# Mutating a nanobody against a DUF6950 protein

The target is a DUF6950 domain-containing protein from Hyphomicrobiales.

Target sequence: MLTRLPNWRRRYEAAIDEIKSRPFTWYDHDCGRGLAVRLVLALTGVDLGAHYPDRYDDALGAARVLRAYGFPNLGELVATLLPVIHPSRAEIGDIAAIVVDSPVGHALGVVNGERIFVLTETGIGTVDLLDAAMCFKVG

Starting nanobody, numbered sequentially rather than by an antibody scheme: QLQLVESGGGLVQAGGSLRLSCTASGSAYSMGWFRQGPGKEREFVAVIWIEFGLTYYVDSVKGRFTISRDNAKNTLYLQMNSLKSEDTAVYYCAAFNFLSNSLLIYWGKGTRVTVSS

Predicted complex (target, then binder):
Amino acid sequence: MLTRLPNWRRRYEAAIDEIKSRPFTWYDHDCGRGLAVRLVLALTGVDLGAHYPDRYDDALGAARVLRAYGFPNLGELVATLLPVIHPSRAEIGDIAAIVVDSPVGHALGVVNGERIFVLTETGIGTVDLLDAAMCFKVG
Amino acid sequence: QLQLVESGGGLVQAGGSLRLSCTASGSAYSMGWFRQGPGKEREFVAVIWIEFGLTYYVDSVKGRFTISRDNAKNTLYLQMNSLKSEDTAVYYCAAFNFLSNSLLIYWGKGTRVTVSS
């Protein structure tokens, strides 16, 4: 149902540059809102975060909010919003969930070829695409 | 306004099976089931993407529950097998849709499932 905008590649590049220029902050610039919501908005014009406004300022707070929304891990919330696909079928701009040792269970990233860009407390990093637990189709 | 009506809840013994239904008054982007057990918060169970038929399940129900849809009847199903006492809950049908690039979430009123040992 989501459709990528005609100029989505340019919008993708601009969004990635913007995301890289800002330091990680919980809620305002984390892997969910700062990366995943921002990228989907750039590619499709759709704000997936609009129904999830409750704030948090650390990992435990994020987990409490996530569970109040009804989800054990962050990837399950995304699975209600974007179709789950195998990482081998993912393309540039799709979202990925990586298993991490945190109260929210997953970090979100964006697929870029054979790598996934991830936004962590220390900034942007990369992981191999095939290390993703699941991917989510954007458009 | 999208309307969702659940049915099929009831009392069942542990190890038994039950099928829930949810009839929708219109189309949705995805549909799913949530549940709320006694004294607990509502939690996600399973989702199906209407156009593609892709599904996803929370680990605690994987292999026991099957989500499906009858497109002709515009009806969502949850087949629940090998039921356990911890599956006791009110089960809610949910539908996810988009209007003018805004996500809209619709909820049914729920159907009660009680699993007795």

Every structure and binding effect we discuss is a computed prediction, and none is an experimental measurement.

## Tyrosine in place of Ser30

Our first mutant puts tyrosine in place of the binder's Ser30, which hydrogen-bonds to the backbone of target Thr80. In the starting sequence, our working design for now, this shifts predicted binding very unfavorably. No reliable pose emerges; probably a large ring cannot fit where serine reaches the backbone.

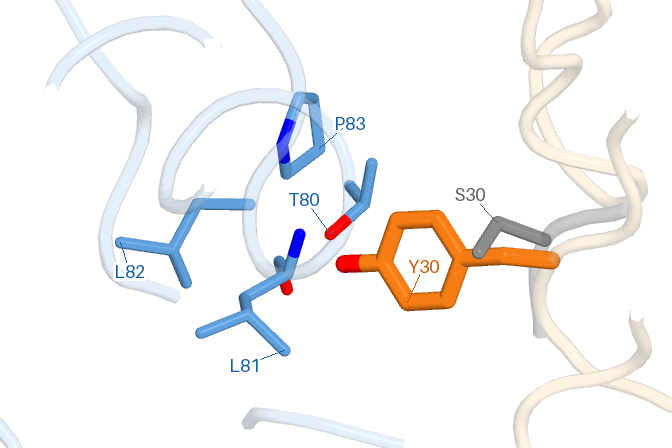
Tyrosine (orange) in place of Ser30 (gray), with target Thr80, Leu81, Leu82 and Pro83 in blue. In every panel, a dashed line is a polar contact in that particular model; the discussion ignores those that don't recur across predictions.

## Aspartate in place of Tyr29, arginine in place of Trp49

Now take two aromatics. Binder Tyr29, which touches target Met1 and hydrogen-bonds to the Leu81 backbone, becomes aspartate. Binder Trp49, lying against target Ala79, Leu82 and Pro83, becomes arginine. This mutant loses much of its predicted affinity and cannot be placed with confidence. Charges may suit these nonpolar surfaces poorly, though we cannot separate the two mutations.

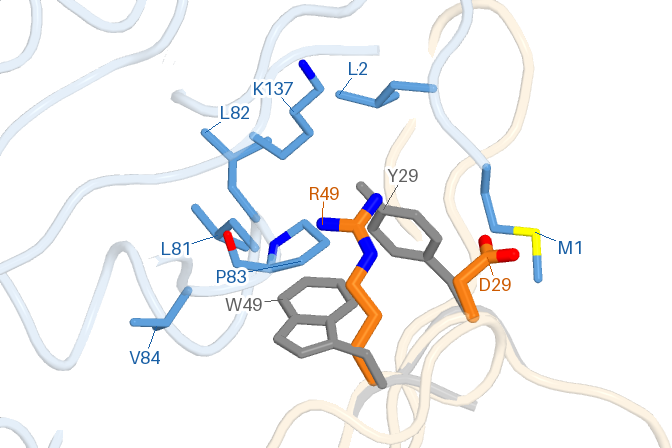
Aspartate 29 and arginine 49, laid onto the earlier pose near target Met1, Leu81 and Pro83.

## Histidine in place of Ile105

The binder's Ile105 rests against target His51, and here it becomes histidine. The prediction is a large loss of binding, with no dependable pose. This contact seems to prefer a hydrocarbon side chain to a polar ring.

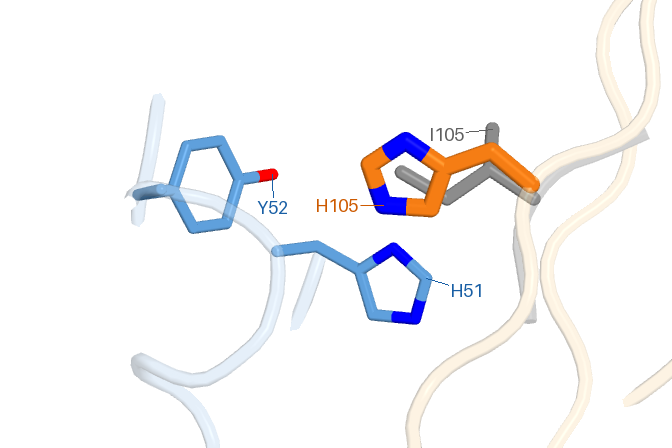
Histidine in place of Ile105, beside target His51 and Tyr52.

## Tyrosines in place of Phe98 and Ile105

Next, tyrosine replaces both binder Phe98, which meets target Leu2, Val46 and Leu48, and binder Ile105, beside target His51. Think of this pair as a severe downgrade to modelled binding. The complex is too uncertain to inspect, but a hydroxyl in that greasy patch or extra bulk at 105 could be responsible.

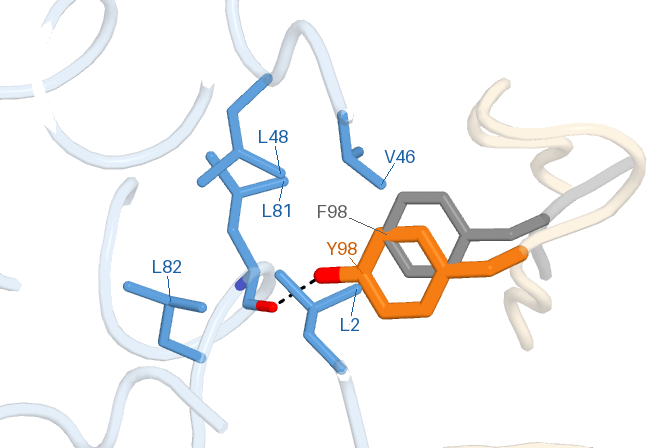
Tyrosine in place of Phe98, among target Leu2, Val46, Leu48 and Leu81.

## Isoleucine in place of Phe98

Stay with the target's Leu2, Val46 and Leu48, and put isoleucine in place of the binder's Phe98 that covers them. The predicted effect: favorable, so Ile98 enters the working design.

Isoleucine keeps only the Val46 contact, while binder Tyr29 picks up target Leu2. Binder Asn101 loses its hydrogen bond to target Gly45, and binder Leu103 leaves target His51. These contacts hardly explain a gain; perhaps the smaller side chain simply seats more easily.

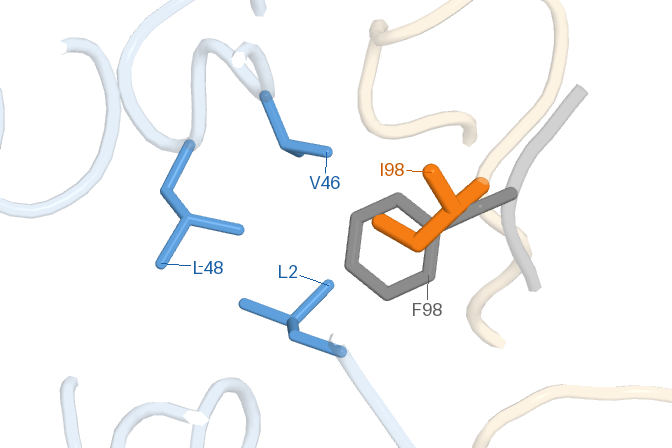
Isoleucine in place of Phe98, with target Leu2, Val46 and Leu48.

## Arginine in place of Tyr56, aspartate in place of Leu104

Binder Tyr56, lying across target Ala79, Val84 and Met134, becomes arginine, and binder Leu104, which has no lasting target contact, becomes aspartate. Placed in the working design, they shift computed binding sharply for the worse.

Arginine forms a salt bridge with target Glu76 but gives up Met134, and the aspartate just grazes target His51. Binder Ser30, Phe44 and Phe96 also lose contacts along the target helix. The salt bridge apparently cannot make up for the disruption.

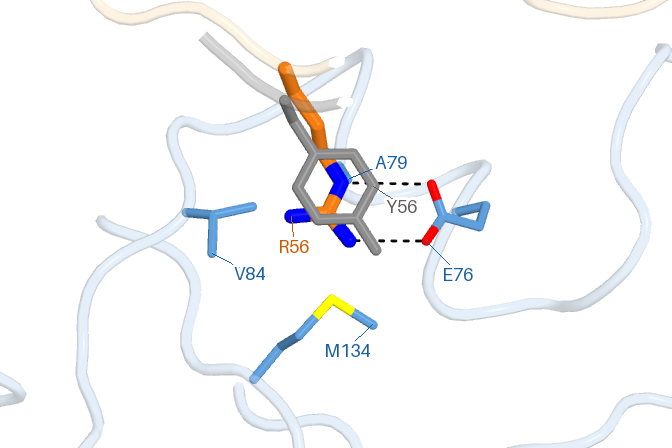
Arginine in place of Tyr56, with target Glu76, Ala79, Val84 and Met134.

## Glutamine in place of Trp49

In the working design, Trp49 hydrogen-bonds to the backbone of target Ala79 and covers Thr80 through Pro83. With glutamine in its place, the binder loses a great deal of predicted affinity. Glutamine touches only Pro83, and binder Asn101 loses a backbone hydrogen bond with target Asp47. In these surroundings, the smaller residue seems unable to replace the broad ring.

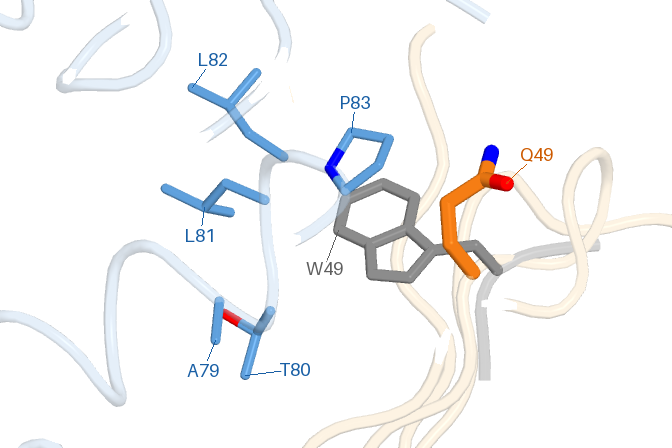
Glutamine in place of Trp49, along target Ala79 through Pro83.

## Serine in place of Leu54

The binder's Leu54 only brushes target Pro83, and this mutant makes it serine. The computed call is a gain in binding, and Ser54 is carried forward.

Serine itself merely skims target Pro83 and Val84, but binder Phe52 now settles on Pro83, and binder Ile98 reaches target Leu2. Trimming a little-used side chain may let its neighbors fit better.

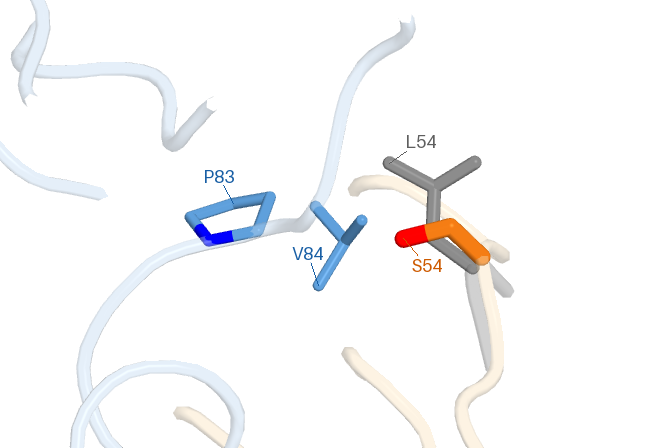
Serine in place of Leu54, near target Pro83 and Val84.

## Tyrosine in place of Val47, arginine in place of Asn101

Tyrosine replaces binder Val47, which scarcely reaches target Ala79 and Thr80. Arginine replaces binder Asn101, which contacts target Gly45 and Val46 and pairs backbone to backbone with Asp47. Consider this a major downgrade to expected binding. No convincing pose remains, and either larger residue might crowd the interface.

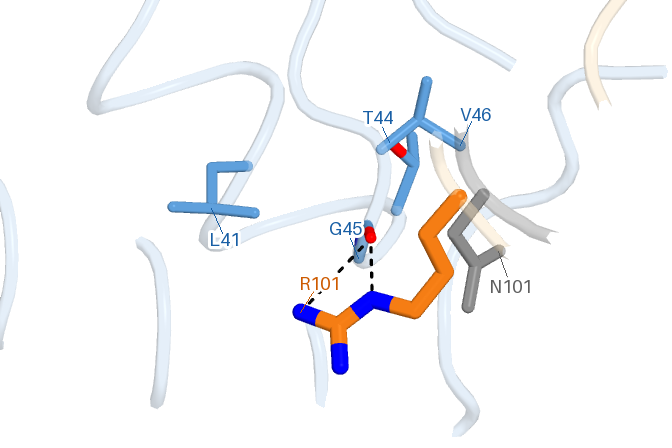
Arginine in place of Asn101, near target Leu41, Thr44, Gly45 and Val46.

## Glutamine in place of Trp49, serine in place of Phe96

Glutamine again replaces binder Trp49, which spans target Ala79 through Pro83, while serine replaces binder Phe96, which leans on target Thr80. The predicted verdict: favorable, and both join the working design.

This time glutamine hydrogen-bonds to the backbone of target Ala79 and Thr80 and touches Leu82 and Pro83. Ser96 makes no persistent contact. Removing the phenylalanine may let glutamine approach the helix, but Ser54 has also arrived since the earlier glutamine mutant, so no single mutation gets the credit.

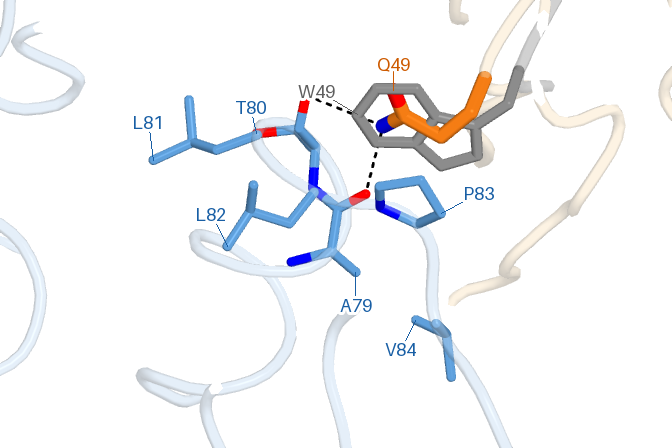
Glutamine in place of Trp49, with target Ala79 through Val84.

## Glycine in place of Asn101

The binder's Asn101 now holds only its backbone hydrogen bond with target Asp47. Glycine in its place leaves predicted binding about where it was, and we keep asparagine. The bond survives, which makes sense because it needs no side chain.

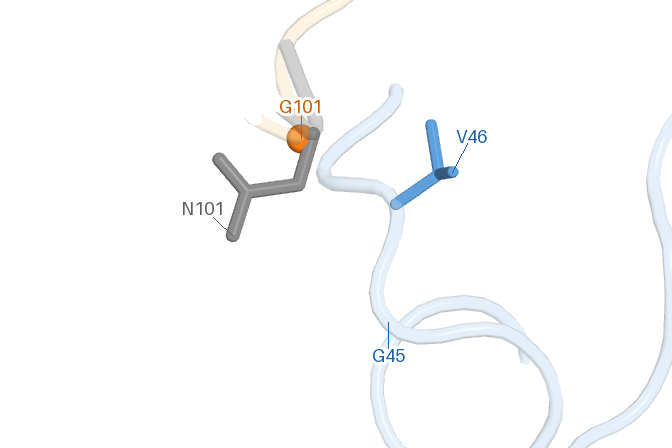
Glycine in place of Asn101, beside target Gly45 and Val46.

## Leucine in place of Ile105

Back at target His51, leucine replaces its binder partner, Ile105. This mutant roughly keeps its predicted affinity, and the working design is unchanged. Leucine meets the same histidine, suggesting that either aliphatic shape will serve.

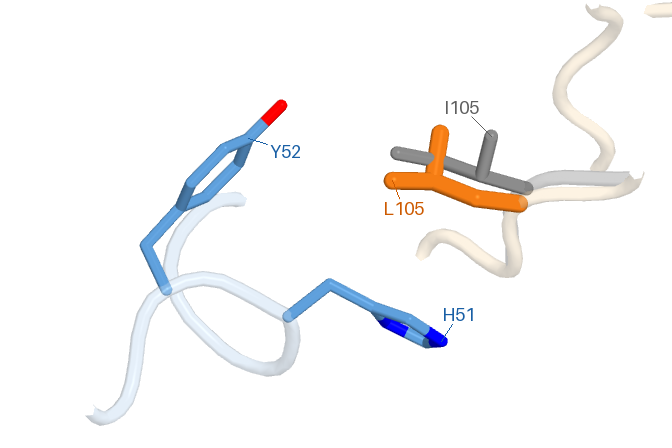
Leucine in place of Ile105, beside target His51 and Tyr52.

## Tryptophan in place of Ile98, phenylalanine in place of Asn101

Binder Ile98, against target Val46, becomes tryptophan, and binder Asn101, bonded to the target's Asp47 backbone, becomes phenylalanine. The modelled result is a heavy loss of binding, without a trustworthy pose. Overfilling position 98 would fit the earlier gain from shrinking it, although the phenylalanine may contribute.

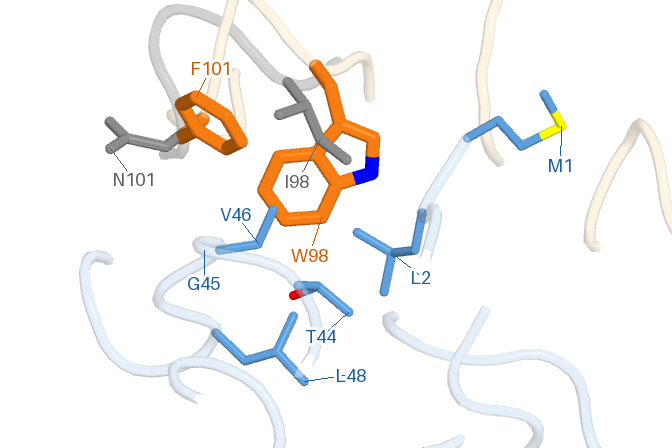
Tryptophan 98 and phenylalanine 101, near target Leu2, Gly45, Val46 and Leu48.

## Phenylalanine in place of Tyr29

Binder Tyr29 sits against target Met1 and Leu2 and hydrogen-bonds to the Leu81 backbone. Phenylalanine removes just its hydroxyl. Think of that as a steep downgrade to predicted binding. The binder no longer docks confidently, which suggests that the hydroxyl's bond anchors it.

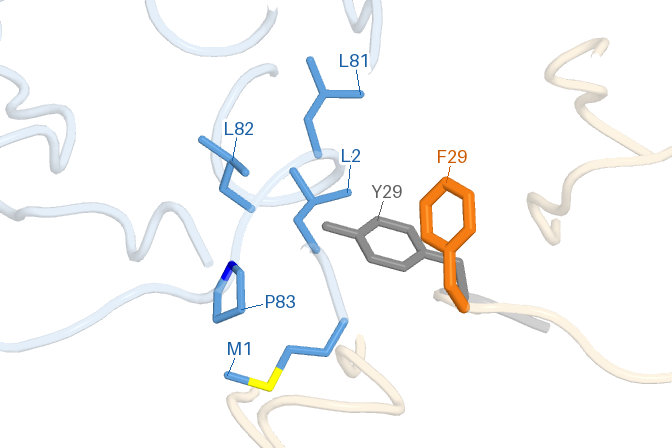
Phenylalanine in place of Tyr29, laid onto the earlier pose near target Met1, Leu2 and Leu81.

## Tryptophans in place of Ser54 and Asn101

Tryptophan now replaces both binder Ser54, at the edge of target Pro83 and Val84, and binder Asn101, the backbone partner of target Asp47. The predicted effect: strongly unfavorable.

The rings find target Pro83 and Gly45 respectively, and the Asp47 bond holds. However, binder Gln49 loses its hydrogen bonds and its contact with target Leu82. Added bulk plausibly pushes it off the helix, though we cannot say which ring is responsible.

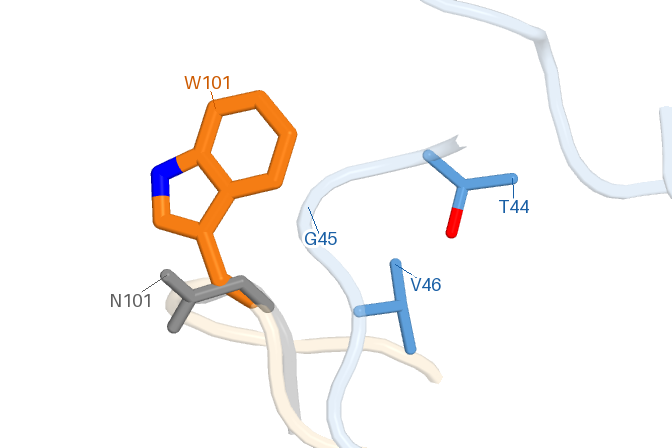
Tryptophan in place of Asn101, near target Thr44, Gly45 and Val46.

## Valine in place of Leu103, tyrosine in place of Ile105

Binder Leu103, bridging target Leu48 and Leu81, becomes valine, and binder Ile105, on target His51, becomes tyrosine. In the working design, the pair shifts expected binding unfavorably. Tyrosine keeps His51 and adds a hydrogen bond to target Tyr52, but valine reaches only Leu48. The lost Leu81 contact, the bulkier ring or both may outweigh the new bond.

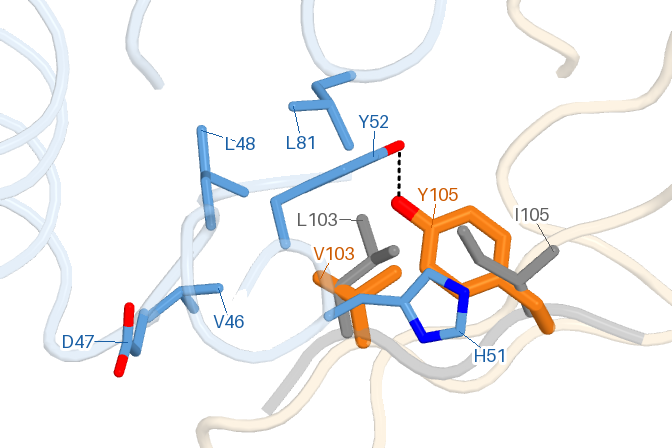
Valine 103 and tyrosine 105, with target Leu48, His51, Tyr52 and Leu81.

## Methionine in place of Glu51

The binder's Glu51 touches target Met1 and hydrogen-bonds to its backbone. The methionine mutant loses predicted affinity, so glutamate stays. Methionine preserves the packing without the bond, which probably accounts for the loss.

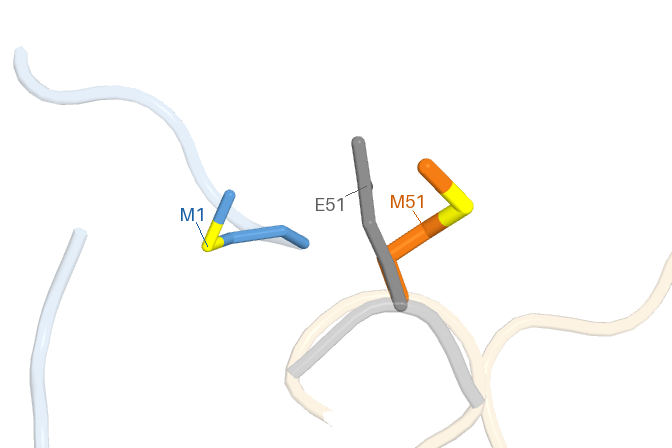
Methionine in place of Glu51, beside target Met1.

## What this target wants from a binder

The best design carries glutamine in place of Trp49, serines in place of Leu54 and Phe96, and isoleucine in place of Phe98. It is predicted to bind far better than the start, with a confidently modelled interface.

Its sequence: QLQLVESGGGLVQAGGSLRLSCTASGSAYSMGWFRQGPGKEREFVAVIQIEFGSTYYVDSVKGRFTISRDNAKNTLYLQMNSLKSEDTAVYYCAASNILSNSLLIYWGKGTRVTVSS

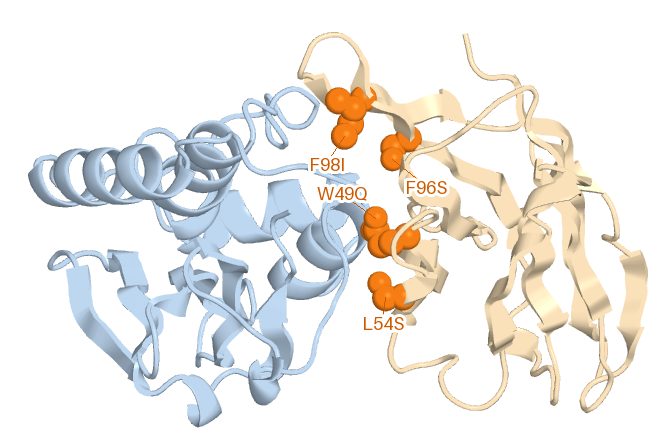
The final complex, with the target pale blue, the binder pale orange and side chains that differ from the start as orange spheres.

The predictions favor a binder that hydrogen-bonds to the target's backbone while covering the nonpolar surface nearby. That means tyrosine at binder position 29 for target Leu81, glutamate at 51 for target Met1, and glutamine at 49 for target Ala79 and Thr80. That glutamine is favored only in the design that also has serines at 54 and 96.

Around those bonds, the models favor medium-sized aliphatic residues: isoleucine at 98 against target Val46, leucine at 103 across target Leu48 and Leu81, and isoleucine or leucine at 105 against target His51. Binder Tyr56 both bonds to target Glu76 and covers Ala79, Val84 and Met134. Position 101 works through its backbone, so asparagine or glycine serves. The binder's Phe34, Phe44 and Phe52 supply further packing, though no mutant tests them.

The predictions argue against losing the Tyr29 hydroxyl, and against tyrosine at 30 or histidine at 105. Paired mutations also warn, less specifically, against charges at 29, 49, 56 and 104 and extra bulk at 47, 54, 98 and 101. On this target, a new contact appears to be worth little if it costs the backbone hydrogen bonds already in place.